# Mutating a minibinder against UTP--glucose-1-phosphate uridylyltransferase

The surface this binder covers is formed by loops near the target's N terminus and several neighbouring helices, including one near its C terminus. The target is UTP--glucose-1-phosphate uridylyltransferase from a Deltaproteobacteria bacterium, possibly just one domain of it.

Target sequence: MSTPLRKAVIPAAGKGTRLLPLTESFPKEMLSVRGHPMIYYTLREAVLSGVEEVYIVVSRRKGPLWRYLEGEWARDLEGQGGDLPRLELIEQPEPKGSGEALWRVRELVENGPFAWMMPDFVLFGDRPPLVQMLEAFGRYGADVVGLLEITKGRERLFGNVGLVKGEFLSEGVMVIKDLSGKAPGTLPMGGERVYKAVGRWILSPSIFPLLLQTRGKGEWDDTPALQELCRRQRVLGVLLKGEGFDVGNLAGYRAACLDGASGRC

Starting binder, 73 residues: GDDDDDGVRELKFVFRYEKNGKKKTRKLYLEIENETEQEVIDLVLIFAETFEKYLGVKFDREEIKEEVKKLLK

The predicted pose of the binder on its target:
């Protein structure tokens, strides 16, 4: 008997990297990827995964994003094969890090498992990432992260995701042994297959004590807590099928746009 | 153009346009390190398309290509 996944959290208040959208005061989550704003794909995934409640942590300083989330998103997603979730905007007035964003919503999601979804990860294919991850979550009852295998020539496309090491439990499902920090362009010596964690997690509330324990002096990042989670308990990595892109990375954003049918964003 | 002795260059593009009879500019700052000329061209064109869409204007794509090539010489 599996625990249903009813809730998702999306952090969208950060400044991001030095991508071009930052110099224009335009939210990266509203940048077009294959004809839709980046955030559309994350919301579509929530719809297709049967998520009932979505909490988006966002700043009113991101006007175009805030306006999209107030109504236009629902029109874009109508008829996508699932009921629209209730969408609640949680204000983070200043970018204080993804860990603070997650901490800010803890009381809304502390009663069970939830999805933690970065809007700058986009995957094209037959099945959304969360749908693929729910199979492992339901079967094994462990926290889950989405993985992509990084093939030769695509190393720089995934600049802000961590390297994963572990042992496969079954086809496409890995028991995570180690999650590194960000490792752009890094390949292991000897031609080993490289797997990177993407911004898709199914988490239990046990992440919240770890968020506090791993908080550093700078912006409150979620990665140290996720690393500690992998050290303290069984976390499964699901090797995602489809074309995944890190669109918060300049090279990845370019690839996501140009590999589409139109060759344009 | 930027002077770059450490392998990282910062390129600045100024897009000039007119909207509602007023002359305006938008600036694009792009850090490059190992990107090829074509990769840089592609990125600038992608961001120009973004400006066109949200500003309701049109830029000369061939001019953009030529300006990128000049800056990368």
């Amino acid at each position: 008997m599996s625990t249903p996944l009813r809730k998702a959290v999306i952090p969208a208040a950060g400044k991001g990297t030095r991508l071009l959208p930052l110099t224009e005061s335009f939210p990266k989550e509203m940048l077009s990827v294959r004809g839709h704003p980046m955030i559309y794909y994350t919301l579509r995934e929530a719809v297709l995964s049967g998520v009932e409640e979505v909490y988006i942590v966002v700043s009113r300083r991101k006007g175009p994003l805030w306006r999209y989330l107030e109504g236009e998103w629902a029109r874009d997603l109508e008829g996508q094969g699932g009921d629209l979730p209730r969408l609640e905007l949680i204000e983070q007035p200043e970018p204080k890090g993804s860990g603070e964003a997650l901490w800010r919503v803890r009381e809304l999601v502390e009663n069970g498992p939830f999805a933690w979804m970065m809007p700058d990860f986009v995957l094209f294919g037959d099945r959304p990432p969360l749908v693929q991850m729910l199979e492992a979550f339901g079967r094994y009852g462990a926290d889950v992260v989405g993985l992509l295998e990084i093939t030769k020539g695509r190393e720089r496309l995934f600049g802000n995701v961590g390297l994963v090491k572990g042992e496969f439990l079954s086809e496409g499902v890995m028991v995570i042994k180690d999650l590194s920090g960000k490792a752009p362009g890094t390949l292991p010596m000897g031609g080993e297959r490289v797997y990177k964690a993407v911004g898709r997690w199914i988490l239990s509330p046990s992440i919240f004590p770890l968020l506090l324990q791993t908080r550093g002096k700078g912006e409150w990042d979620d990665t140290p807590a996720l690393q500690e989670l992998c050290r303290r308990q069984r976390v499964l990595g699901v090797l995602l099928k489809g074309e995944g892109f890190d669109v918060g990375n300049l090279a990845g954003y370019r690839a996501a746009c140009l590999d589409g049918a139109s060759g344009r964003c | 153009g930027d002077d770059d002795d450490d392998g990282v260059r910062e390129l600045k593009f100024v897009f000039r346009y007119e909207k509602n009879g007023k002359k305006k500019t938008r600036k694009l700052y792009l850090e490059i390190e190992n990107e090829t000329e074509q990769e840089v061209i592609d990125l600038v064109l992608i961001f120009a398309e973004t400006f066109e869409k949200y500003l309701g204007v049109k830029f000369d794509r061939e001019e953009i290509k030529e300006e990128v090539k000049k800056l990368l010489k």

Nothing here is measured: the structures are predicted, and each effect comes from comparing computed interfaces. Every design is built on the current lead and judged against it. The starting binder, which has no reliable modelled position on the target, is the first lead.

## The binder's first helix

The first design, p.Thr50Tyr, is predicted to be neutral. It puts a large aromatic ring on the binder's helix 1, but the binder docks no more convincingly with tyrosine than with threonine. The lead stays as it is.

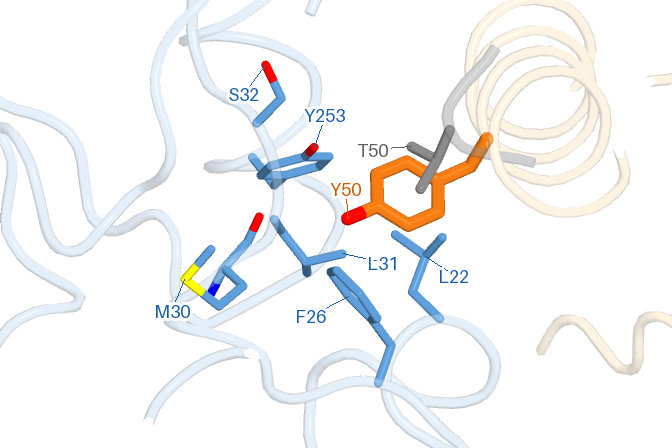
The p.Thr50Tyr mutation near target Phe26, Leu31, Ser32 and Tyr253, with the old side chain in gray, the new one in orange and target residues in blue. The close-ups each come from a single predicted structure, whose polar contacts are dashed; some don't hold up in repeat predictions, and the text doesn't count them.

One residue earlier, p.Glu49Trp is also predicted to be neutral and is not kept. Trading a negative charge for a bulky indole leaves the binding mode unresolved. Without dependable contacts on either side of the comparison, this says little about what the position prefers.

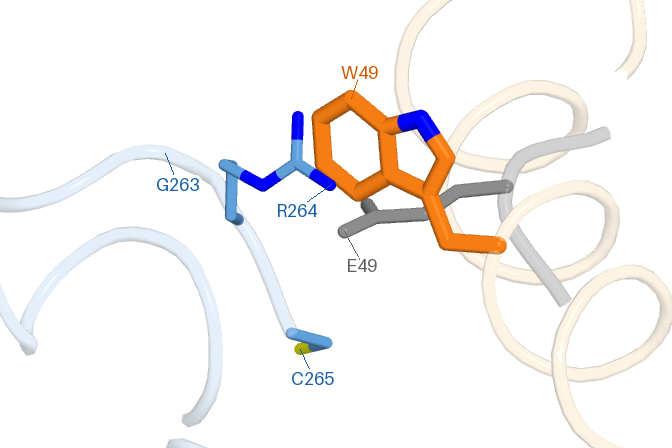
The p.Glu49Trp mutation with target Gly263, Arg264 and Cys265.

## The strands and the target's Leu20 loop

On the binder's strand 2, p.Arg26Ile is predicted to be beneficial and becomes the current lead. The model now places the binder with some confidence, although Ile26 makes no consistent contact with the target. Isoleucine is β-branched and suits a strand, so it may steady the fold. Removing a charge near the target's hydrophobic Leu20, Pro21 and Leu22 could also help.

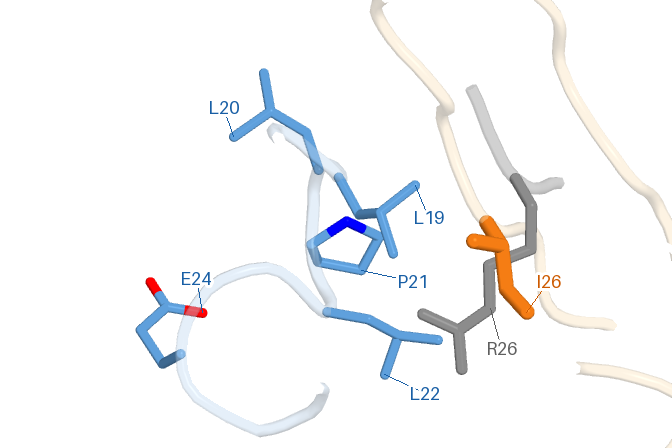
The p.Arg26Ile mutation with target Leu19, Leu20, Pro21, Leu22 and Glu24.

With p.Leu28Ala, on the same strand, predicted binding is essentially unchanged. Binder Leu28 has no regular partner on the target at this stage, and alanine only grazes target Pro21. The larger side chain appears dispensable here, but trimming it gains nothing, so the lead keeps leucine.

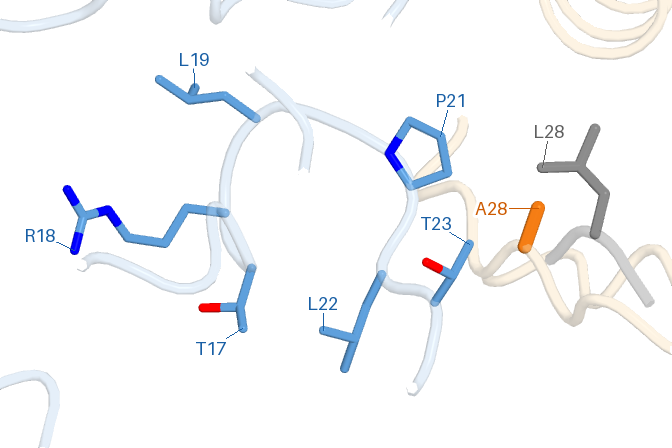
The p.Leu28Ala mutation with target Arg18, Pro21, Leu22 and Thr23.

At the same position, p.Leu28Tyr is predicted to bind more weakly. With tyrosine replacing the loosely engaged leucine, the binder no longer has a well-defined placement, and the mutation is dropped. Since alanine is tolerated, a reasonable inference is that the site has little room for a larger side chain.

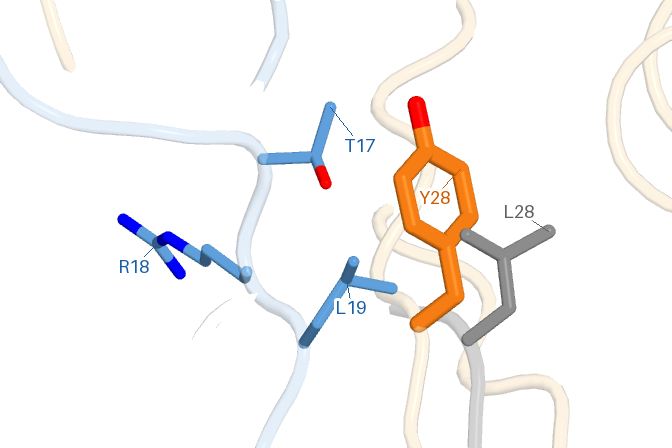
The p.Leu28Tyr mutation with target Thr17, Arg18 and Leu19.

## Around target Phe26

Back on helix 1, p.Phe51Leu is predicted to be deleterious. Binder Phe51 rests against target Phe26, whereas the leucine variant cannot be docked with confidence. Leucine is still hydrophobic, but it is smaller and lacks a flat face, which suggests that the ring-to-ring fit matters. Phe51 stays.

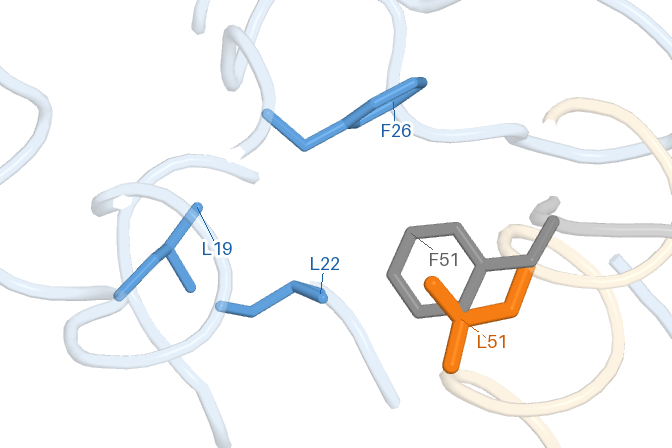
The p.Phe51Leu mutation with target Leu19, Leu22 and Phe26.

## The sheet and its neighbours

The strand 1 mutation p.Val14Thr is predicted to bind more tightly and takes over as the lead. Neither valine nor threonine is in steady contact with the target. Elsewhere, binder Glu39 gains a salt bridge to target Arg254, and binder Lys53 gains a hydrogen bond to the backbone of target Gly35.

Threonine keeps valine's branched shape while swapping a methyl for a hydroxyl. The effect looks indirect, perhaps a small adjustment in how the helix sits against the sheet.

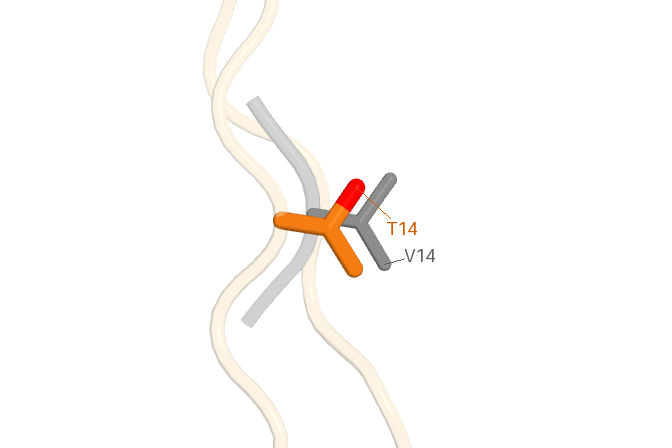
The p.Val14Thr mutation, with no target residue near enough to be drawn.

For p.Leu28Arg, the prediction is weaker binding. In the current lead, binder Leu28 lies against target Leu20, and arginine exchanges that for a hydrogen bond to the backbone of target Glu24. The Glu39 salt bridge to target Arg254 also disappears, as does the packing of binder Phe47 on target Tyr253.

As with tyrosine, a longer side chain may push the binder out of position, at a cost the new hydrogen bond does not repay. Leucine is retained.

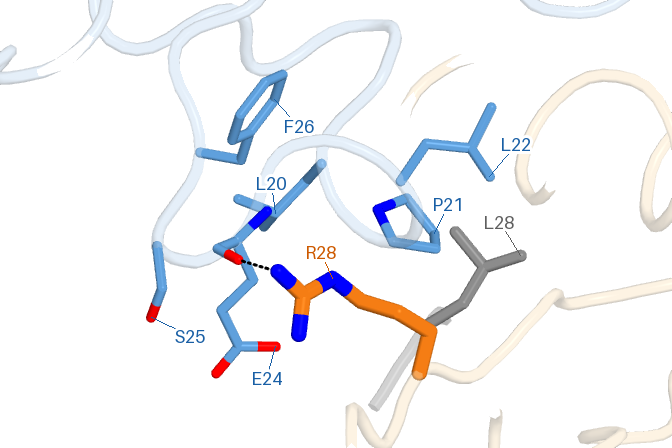
The p.Leu28Arg mutation with target Leu20, Pro21, Leu22 and Glu24.

## Helix 1 against target Phe26 and Ser32

The mutation p.Tyr54Leu is predicted to be strongly deleterious. Binder Tyr54 does two jobs, packing against target Phe26 and Pro64 while hydrogen bonding to target Arg67. Leucine has neither the ring nor the hydroxyl, and the modelled docking becomes unreliable. This comparison cannot separate the two losses, but the lead keeps its tyrosine.

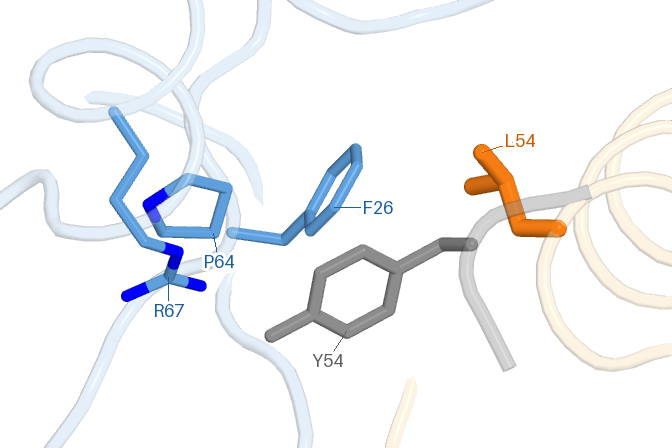
The p.Tyr54Leu mutation with target Phe26, Pro64 and Arg67.

One turn back, p.Thr50Gln is predicted to bind more weakly and is set aside. Binder Thr50 nestles against target Phe26 and Leu31 and hydrogen bonds to the backbone of target Ser32. Glutamine keeps that bond and the Leu31 contact, packs on Ser32 and adds a hydrogen bond to target Tyr253, but it leaves Phe26.

Binder Glu49 also picks up a salt bridge to target Arg264. Meanwhile, binder Ile46 loses target Cys257 and Leu258, and binder Lys53 loses its bond to Gly35. The new polar links apparently fail to make up for the disturbed packing. Tyrosine's earlier neutrality here comes from a binder that was not yet docked, so it is no evidence of spare room.

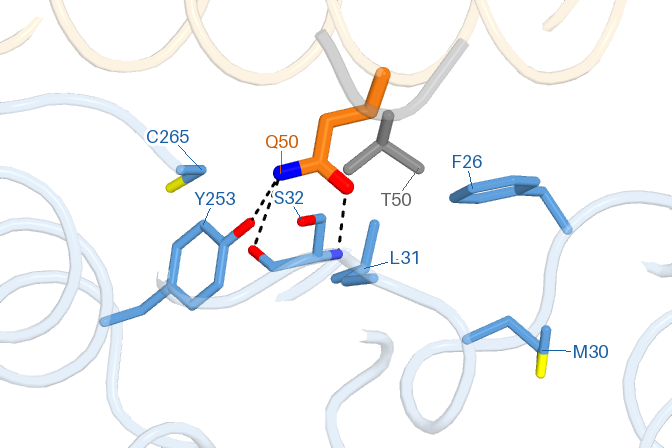
The p.Thr50Gln mutation with target Phe26, Leu31, Ser32 and Tyr253.

## Around target Arg156, Leu250 and Arg254

In the binder loop before helix 1, p.Glu35Asp is predicted to bind much more weakly, so glutamate stays. Both acids form a salt bridge with target Arg156, but with aspartate, binder Glu39 loses its bridge to target Arg254. Aspartate is one methylene shorter, and reaching the same arginine may pull the loop and helix out of alignment. The contacts only partly explain so large an effect.

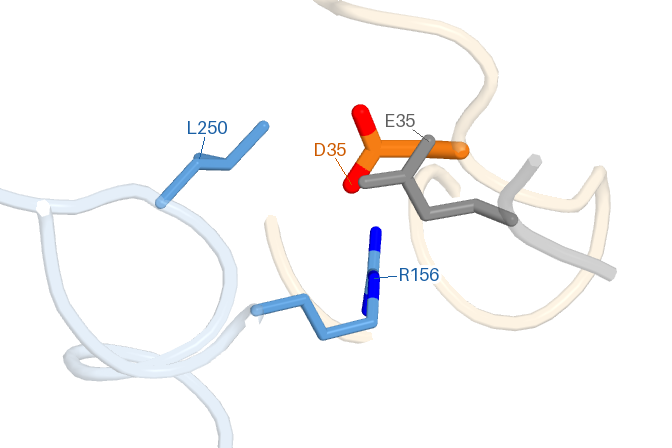
The p.Glu35Asp mutation with target Arg156 and Leu250.

A large drop in predicted binding comes with p.Leu43Met, which is discarded. Binder Leu43, on helix 1, packs against target Leu250 and Arg254, and with methionine the binder has no trustworthy docked position. The two residues are similar in size and both hydrophobic, so the site probably depends on leucine's branched, less flexible shape.

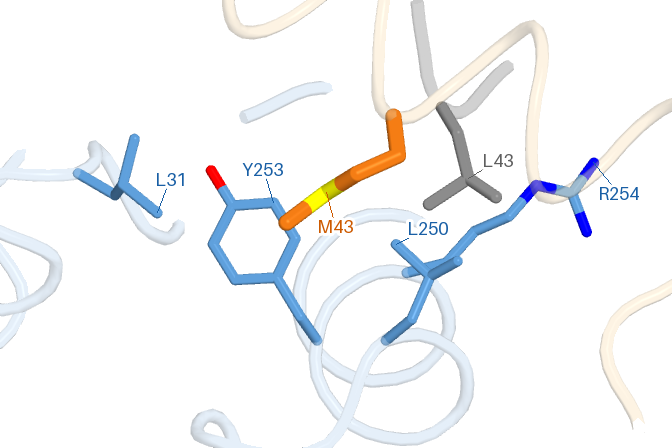
The p.Leu43Met mutation with target Leu31, Leu250, Tyr253 and Arg254.

The same exchange on strand 2, p.Leu30Met, is predicted to be neutral. Binder Leu30 touches target Leu20 and Leu250. Methionine keeps only Leu250, while binder Leu28 gains a contact with target Leu22, which may balance the loss. This position seems more forgiving of shape than position 43, though the lead does not change.

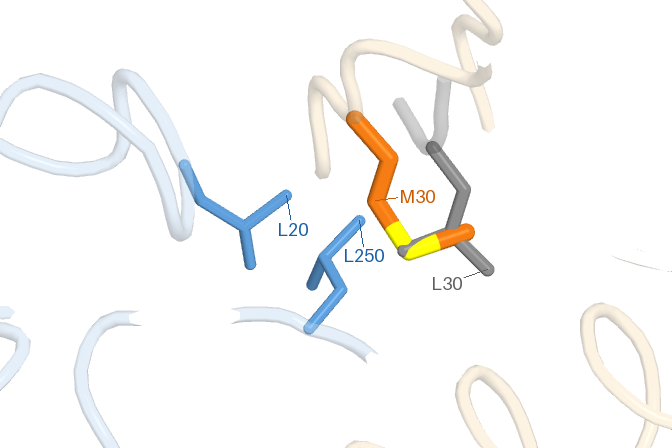
The p.Leu30Met mutation with target Leu20 and Leu250.

On helix 1, p.Ile46Leu is predicted to be beneficial and gives a new lead. Binder Ile46 packs against target Tyr253, Arg254, Cys257 and Leu258. Leucine gives up Arg254 and keeps the others, so the gain does not come from touching more residues. Leucine branches farther from the backbone and generally suits helices better than isoleucine, which may improve both the helix and its fit.

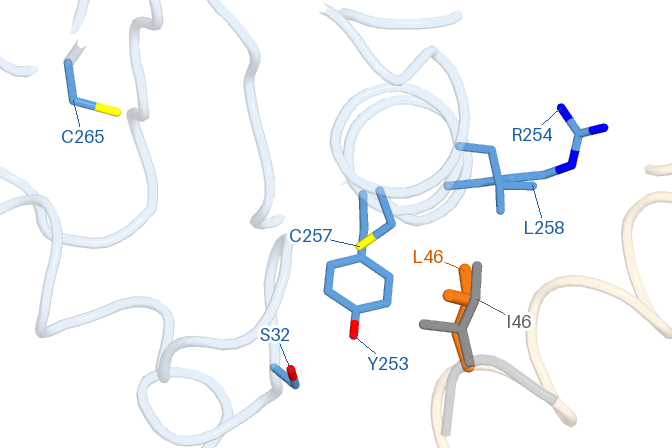
The p.Ile46Leu mutation with target Tyr253, Arg254, Cys257 and Leu258.

The double mutation p.Lys27Arg + p.Asp42Gln is predicted to be strongly deleterious and is not carried forward. On strand 2, binder Lys27 has no lasting target contact, while arginine leans on target Leu20. On helix 1, binder Asp42 packs against target Arg254 and Leu258 and forms a salt bridge with Arg254.

Glutamine still touches and hydrogen bonds to Arg254, but it loses the charge pairing and the Leu258 contact. That is a plausible cause, although neither mutation is tested alone.

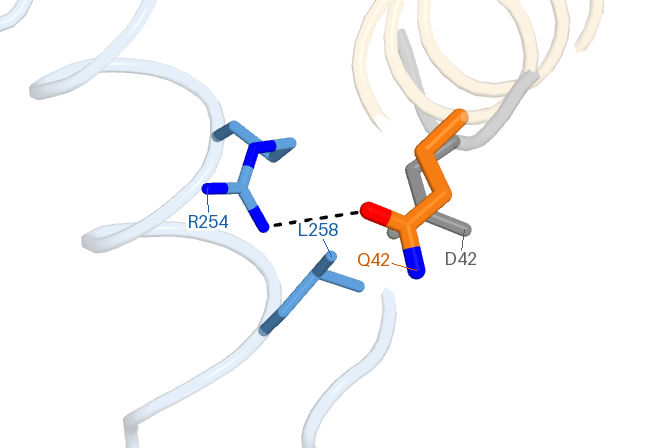
The p.Asp42Gln mutation with target Arg254 and Leu258.

Changing both strands with p.Leu11Phe + p.Ile32Leu gives a design that is predicted to bind more tightly, and both mutations enter the lead. Binder position 11 has no steady target contact as either leucine or phenylalanine. Binder Ile32 has none either, and Leu32 just brushes target Leu250. These contacts hardly account for the gain. Better packing within the binder is possible, and neither mutation can be credited separately.

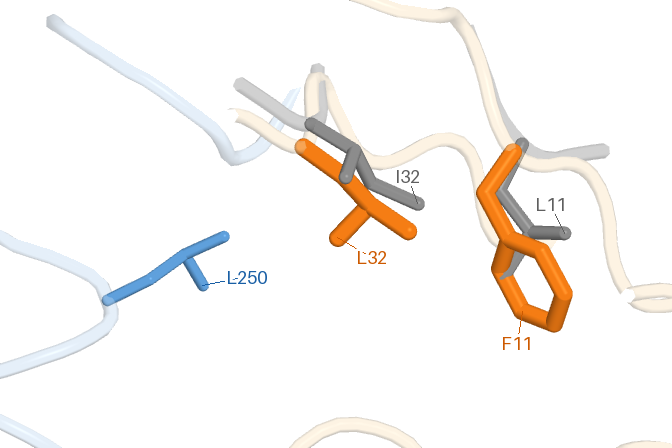
The p.Leu11Phe + p.Ile32Leu mutations with target Leu250.

## What the target wants from a binder

The best design carries p.Leu11Phe + p.Val14Thr + p.Arg26Ile + p.Ile32Leu + p.Ile46Leu. It has a confidently modelled interface and is predicted to bind far more tightly than the starting binder.

Its sequence: GDDDDDGVREFKFTFRYEKNGKKKTIKLYLELENETEQEVIDLVLLFAETFEKYLGVKFDREEIKEEVKKLLK

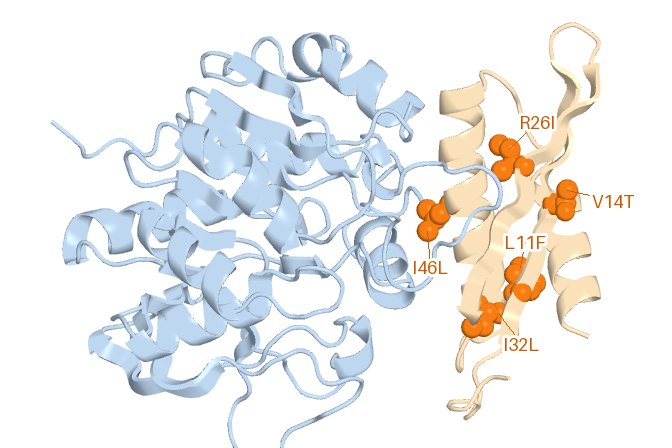
The whole final complex, with the target in pale blue, the binder in pale orange and side chains that differ from the start as orange spheres.

The predictions favor a helix with a closely fitted hydrophobic face. Binder Leu43 covers target Leu250 and Arg254, and binder Leu46 covers target Tyr253, Cys257 and Leu258. Binder Phe47, not varied here, meets target Leu20, Leu31 and Leu250. From the sheet, binder Tyr29 and Leu30 add packing on target Pro21 and Leu250, respectively.

Around target Phe26, the models prefer a compact threonine at binder position 50, which also bonds to the Ser32 backbone, and aromatic rings at 51 and 54. Binder Tyr54 additionally reaches target Arg67, and binder Lys53 bonds to the backbone of target Gly35.

Near the other end of the helix, acids pair with the target's arginines. In the best design, binder Asp42 bridges to Arg254, while binder Glu39 now bridges to Arg156 and packs on Arg254. Glutamate is favored over aspartate at binder position 35, even though that residue is not among the best design's interface contacts.

The predictions argue against bulky or long side chains at binder position 28, methionine at 43, glutamine at 50, leucine in place of the rings at 51 and 54, and probably removing the charge at 42. They favor keeping the helix's contact face nearly intact while exploring strand positions that have little direct contact with the target, where most of the retained mutations lie.